# Nanobody variants at the helix and loop face of retinol binding protein 2

An arginine on a loop of retinol binding protein 2 meets the starting nanobody through both its charged side chain and its backbone. Nearby lie a short helix and a patch of largely nonpolar residues.

Target sequence: KEQNIFKHWHCCFIVFPPDIDFATRKIAAHLTQTKVIVQNGDKFETKTLSTFRNYEVNFTVGEEFEEFTKGLDNRTIQTLVTWDGDKLVAVQKGEKANRGWKQWIEGDLLHLDIYVEDKVCKQVFKKKP

Starting nanobody (VHH): EVQLVESGGGLVQPGGSLRLSCAASGYTSALDLTGWYRQAPGKGREFVAAISGNGYIVYADSVKGRFTISRDNSKNTVYLQMNSLRAEDTAVYYCAARNLIFFFRTYWGQGTQVTVSS

Predicted complex (target, then binder):
Amino acid sequence: KEQNIFKHWHCCFIVFPPDIDFATRKIAAHLTQTKVIVQNGDKFETKTLSTFRNYEVNFTVGEEFEEFTKGLDNRTIQTLVTWDGDKLVAVQKGEKANRGWKQWIEGDLLHLDIYVEDKVCKQVFKKKP
Amino acid sequence: EVQLVESGGGLVQPGGSLRLSCAASGYTSALDLTGWYRQAPGKGREFVAAISGNGYIVYADSVKGRFTISRDNSKNTVYLQMNSLRAEDTAVYYCAARNLIFFFRTYWGQGTQVTVSS
């Protein structure tokens, strides 16, 4: 049975990699981010809407796809998203090692960990009413 | 794929003024934050000022009231107006730009020398 799940999530917390300077952290505090996620079974249509730009990626869990990170670092990568328990886990193969992300829900919170090489950025989003 | 070119450095007497320019080219639509850093001989690189694409501005305490950062979006150029210059402002000034959604990459310019001497 397929269900369409449409949810808006507002970013309420970011933990930056430790080498990010204070000016970047201070200005990033004024960044607004909204995630829009439409789920139909294992198919996901995702948008990140922000103060500066939008980013879209659509995928089916278990199916590797080519992703162009337009407006981020502009890299062509091969992305595979799988389930690890209740978490979506992405491996992004390309120029940089250990690139990927994890997303999961705890109550009204959507957690997102983004990693590249030895750096991690943690974000938390709250469901919009 | 993003290139930053600084200009406007030079030799100036204490109390004088200089205006630095940072011209961005290439894939500039991904740049959310542009700022200035400086490095004096034998010291680490220190933050000076930054401006975001939507106009938020941050200054280091040591330059507040003397330096002004501004942006001309039509020219993809960020300026640093430096007034009331002091000997301790002597450094190589670097322009840096960063995407605020993908925090893992910073683009740097080549630097421009500012020398304040009596």

All structures and binding outcomes here come from a prediction model, not from experiment. Numbering runs sequentially along each chain, with no antibody scheme. Each variant is compared with its parent sequence, the best design up to that point.

## CDR1 and the arginine loop

S29M changes a CDR1 serine that makes a backbone hydrogen bond with that arginine, target R53. The variant is expected to be a weaker binder. It has no reliable docked arrangement. Methionine can form the same backbone bond, so the trouble may lie in fitting a longer side chain into this turn.

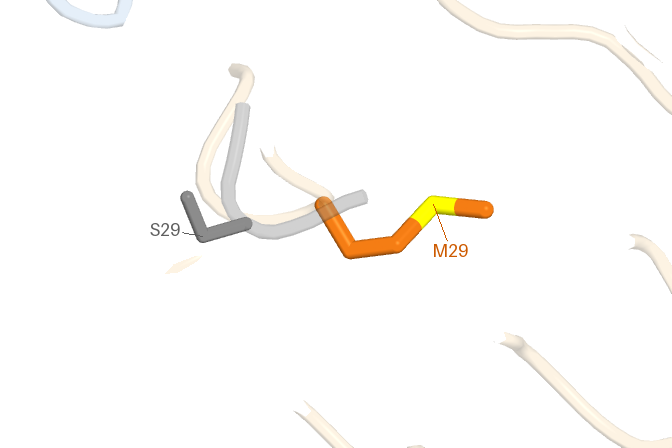
S29M, with no target residue near enough to draw; close-ups show old side chains in gray, new ones in orange and target residues in blue. These views use one predicted model apiece and draw its polar contacts as dashes; the text goes by what most predictions agree on, which may be fewer bonds.

D32S removes a CDR1 aspartate that rests against target F52 and forms a salt bridge with target R53. The swap is predicted to be deleterious. The model cannot place this nanobody with confidence, plausibly because a short, neutral serine leaves the arginine without its countercharge.

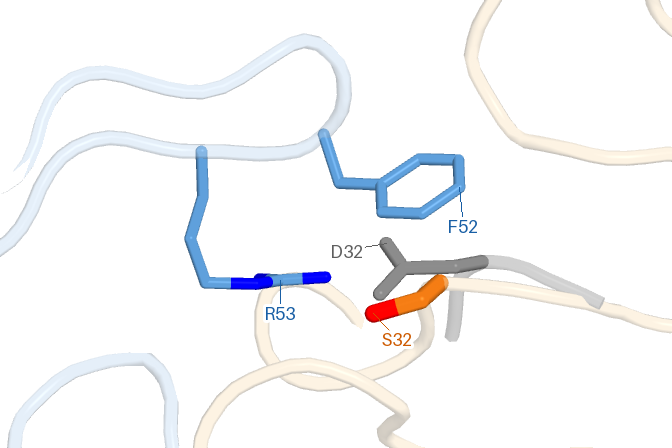
D32S with target F52 and R53.

## The CDR3 tip and the target helix

F102N replaces a CDR3 ring that touches target L72, D73, R99 and V116. A weaker binder is expected. The docking becomes uncertain, and a polar amide may be a poor match for the leucine and valine in this patch.

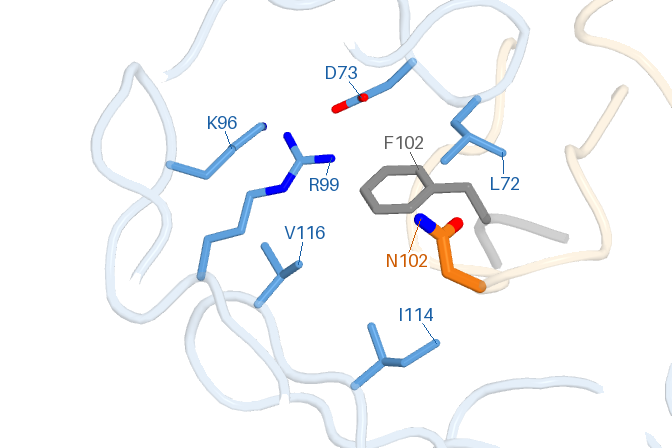
F102N among target L72, D73, K96, R99, I114 and V116.

L33S shortens a CDR1 leucine lying on T24 and I27 of the target helix. The change is predicted to be neutral. Serine keeps only the I27 contact, while binder Y56 reaches target K26 and binder F104 reaches target I20, which may offset the loss. The parent sequence keeps its leucine.

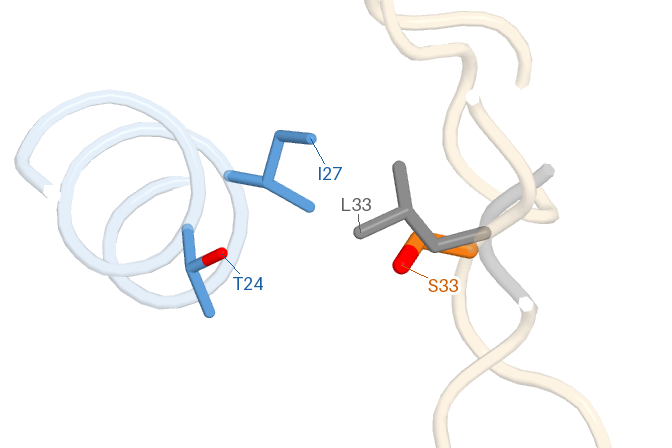
L33S beside target T24 and I27.

## Where CDR1 and CDR3 meet the target loops

D32L+N99W replaces the aspartate paired with target R53 and a CDR3 asparagine that hydrogen-bonds to the backbone of target G71. The pair is predicted to be deleterious. No dependable complex emerges. Losing the salt bridge could be enough, as D32S suggests, but the effect of tryptophan cannot be separated out.

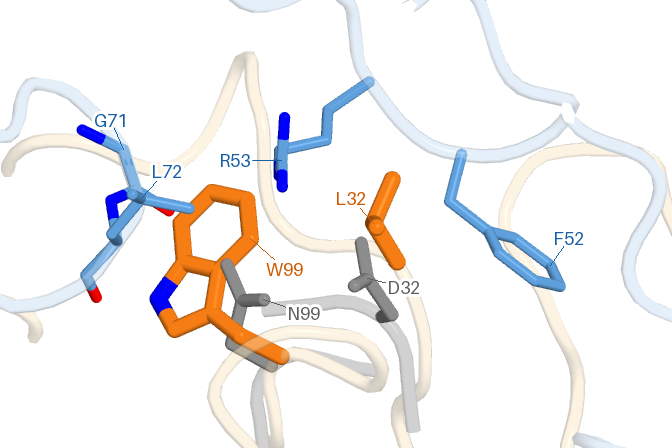
D32L+N99W with target F52, R53, G71 and L72.

R98E+L100F alters a CDR3 arginine touching target T24 and a leucine touching target A28 and F52. This variant is expected to be a weaker binder. Its placement is unresolved, so either the reversed charge or the larger ring could be responsible.

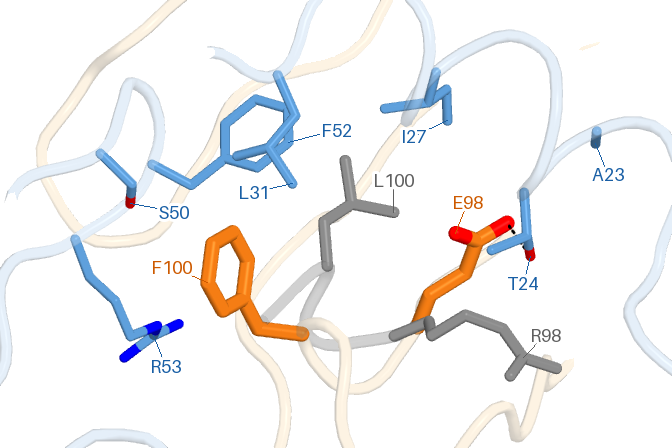
R98E+L100F near target A23, T24, I27, L31, S50, F52 and R53.

L100D puts a charge in place of that same leucine against target A28 and F52. The swap is predicted to be neutral. The nanobody shifts, bringing the aspartate to target L72. CDR2 gains hydrogen bonds to the backbone of target S50 and F52, while the bonds from binder S29 to target R53 and binder Y37 to target D21 disappear. The exchange seems roughly even, and the swap is not retained.

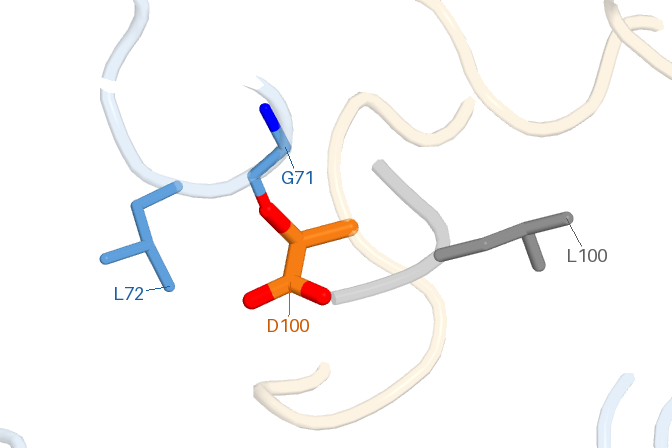
L100D with target G71 and L72, the old binder overlaid on the new pose.

## CDR2 and its neighbors

D32W+Y56W places tryptophans at the aspartate that meets target F52 and R53 and at a CDR2 tyrosine lying against target I27 and H30. The combination is predicted to be deleterious. No convincing binding mode remains. Neither swap is isolated, though all the variants lacking D32 share this fate, which points to its charge.

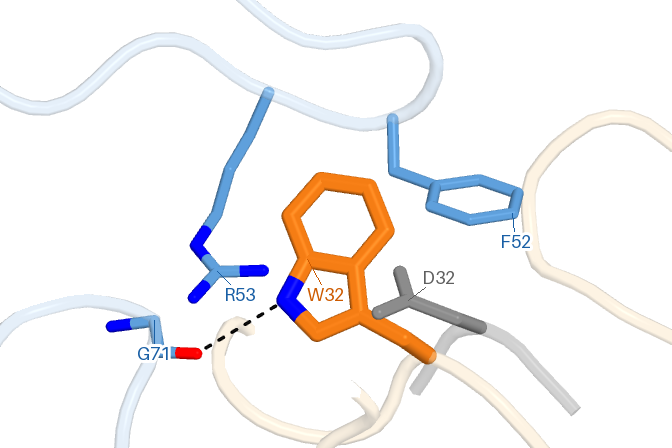
D32W with target F52, R53 and G71.

G53I adds a branched side chain to a CDR2 glycine that only grazes target F52. Predicted binding is about unchanged. Isoleucine sits against F52 and binder F103 gains target P17 and I20, but binder Y56 leaves target I27. These changes may cancel, and glycine stays.

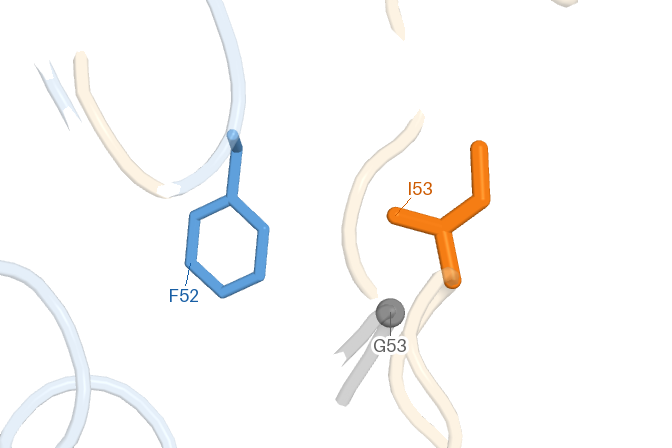
G53I next to target F52.

## CDR3 and the nonpolar patch

V58P+F102L changes a CDR2 valine touching target I27 and the CDR3 ring on target L72, D73, R99 and V116. The result is expected to be a weaker binder. The model finds no trustworthy pose. Proline might disturb the strand at binder position 58, or leucine might fit the patch poorly.

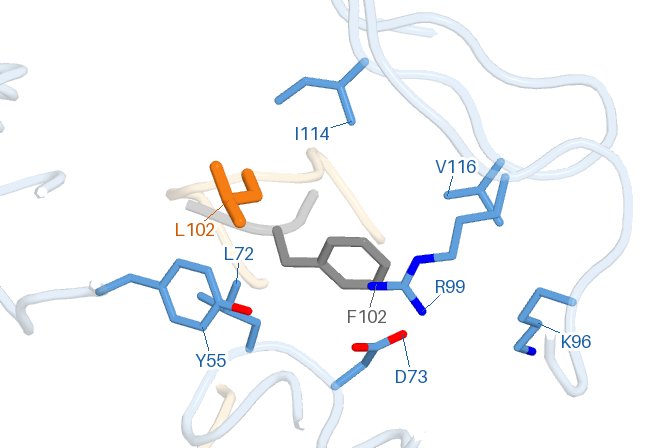
F102L among target Y55, L72, D73, K96, R99, I114 and V116.

L31A+F102P trims a CDR1 leucine that scarcely reaches target R53 and replaces the same CDR3 ring. Together the swaps are predicted to be beneficial, and the variant becomes the parent sequence. The nanobody repositions, with P102 against target T48, Y55 and L72, while binder A31 stays peripheral. Binder V2, Y27 and Y56 gain target D73, L72 and K26, respectively, and binder S29 loses its bond to target R53. Proline may hold CDR3 in a suitable bend, although neither swap is tested alone.

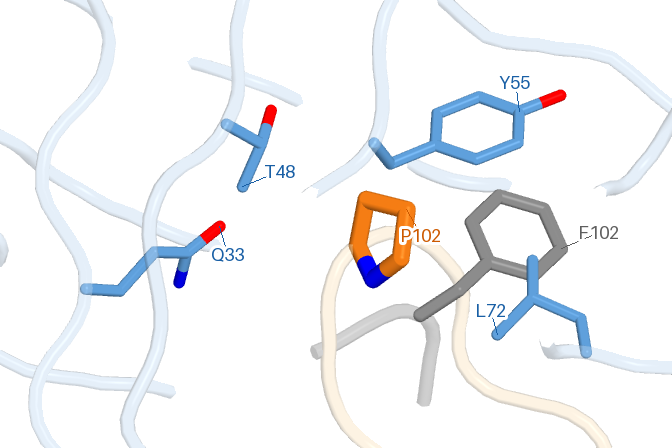
F102P with target Q33, T48, Y55 and L72, the old binder overlaid on the new pose.

N99F replaces the CDR3 asparagine, which in this pose touches target L72. The variant is expected to be a stronger binder and is carried forward. Phenylalanine covers target L72 and D73, and binder F103 reaches target T69, though some contacts are lost, including binder Y27 with L72. A nonpolar ring probably shields the leucine better than an amide does.

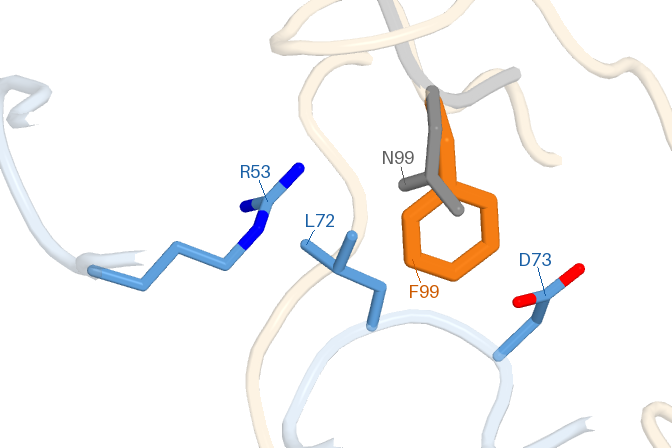
N99F with target R53, L72 and D73.

I101Y changes a CDR3 isoleucine that contacts target L31, Q33 and S50 and makes a backbone hydrogen bond with target R53. The swap is predicted to be beneficial and joins the parent sequence. Tyrosine keeps L31, Q33 and the R53 bond, extends to target C11, I14 and Q123, and hydrogen-bonds to the backbone of target A28. Binder L100 also gains a backbone bond with target Q123. The likely advantage is a ring that fills a largely nonpolar recess while its hydroxyl finds a polar partner.

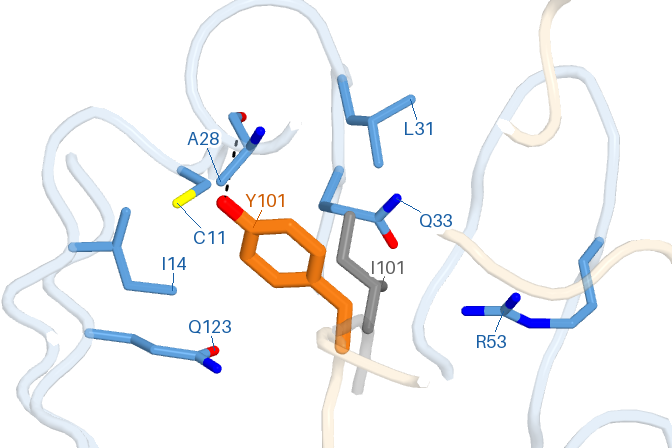
Binder I101Y among target C11, I14, A28, L31, Q33, R53 and Q123.

## The rim around F52 and the helix

G53S gives a small polar side chain to the CDR2 glycine at the edge of target F52. This variant is expected to be a much weaker binder. Serine touches F52, but binder N54 loses that ring, binder Y56 loses target K26, and binder G26 loses its bond to target N74. Other contacts form, so the size of the drop is not well explained. Bulk alone is a doubtful cause, since isoleucine is tolerated in the earlier parent sequence.

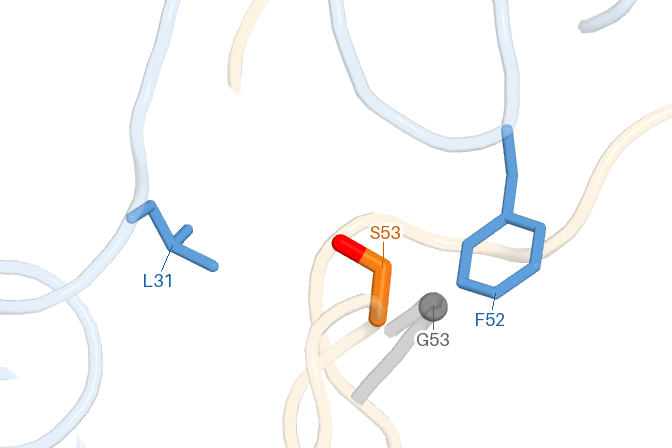
Binder G53S near target L31 and F52.

L33R puts a long, charged residue in place of the leucine on target T24 and I27. The swap is predicted to be strongly deleterious. The complex is no longer confidently modelled, perhaps because arginine is hard to bury against the helix.

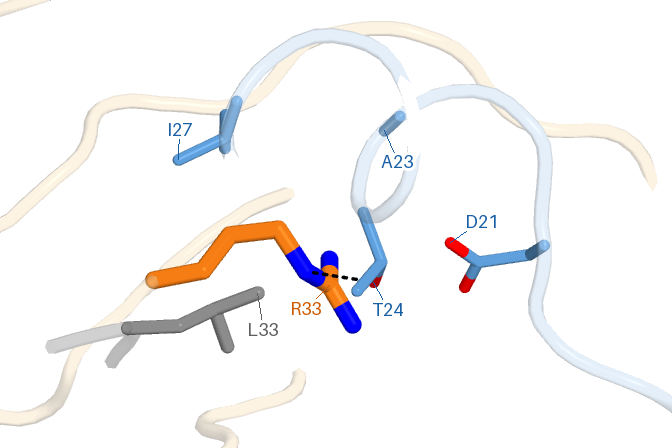
L33R beside target D21, A23, T24 and I27.

L33N replaces that leucine on target T24 and I27 with an amide of similar size. A far weaker binder is expected. Asparagine hydrogen-bonds to T24 and still touches I27, but binder Y101 loses target C11 and Q123, and binder F103 loses target L72. Leucine may help seat CDR3 in this pose, a role that could matter less in the starting design, where serine is neutral.

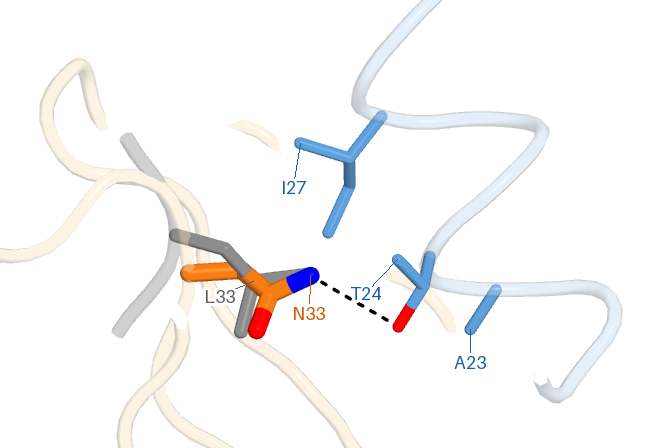
L33N beside target A23, T24 and I27.

## The assembled interface

The best design carries L31A+N99F+I101Y+F102P. It is expected to be a much stronger binder than the starting nanobody, and its interface is modelled with confidence.

Final sequence: EVQLVESGGGLVQPGGSLRLSCAASGYTSAADLTGWYRQAPGKGREFVAAISGNGYIVYADSVKGRFTISRDNSKNTVYLQMNSLRAEDTAVYYCAARFLYPFFRTYWGQGTQVTVSS

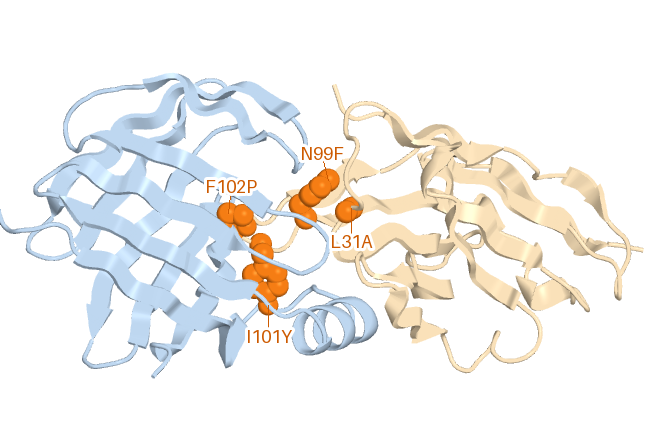
The final complex, with the target in pale blue, the binder in pale orange and the changed side chains as orange spheres.

## What the target asks of a binder

The predictions favor an acidic residue at binder position 32, paired with target R53. In CDR3 they favor a nonpolar ring at 99 over target L72, and tyrosine at 101, reaching toward target C11 and I14 while bonding to the A28 backbone. Proline at 102 suits target Y55 and L72, with the caveat that it arrives together with L31A.

Along the target helix, the favored design keeps binder L33, Y56 and V58 against I27, with binder Y37 and R98 as polar partners for target D21. Binder F103 and F104 supply further nonpolar cover.

The predictions argue against removing binder D32, and against methionine at 29 or asparagine at 102 in the starting design. With the remodelled CDR3, they strongly disfavor serine at binder position 53 and arginine or asparagine at 33, even where the new side chain adds a contact of its own.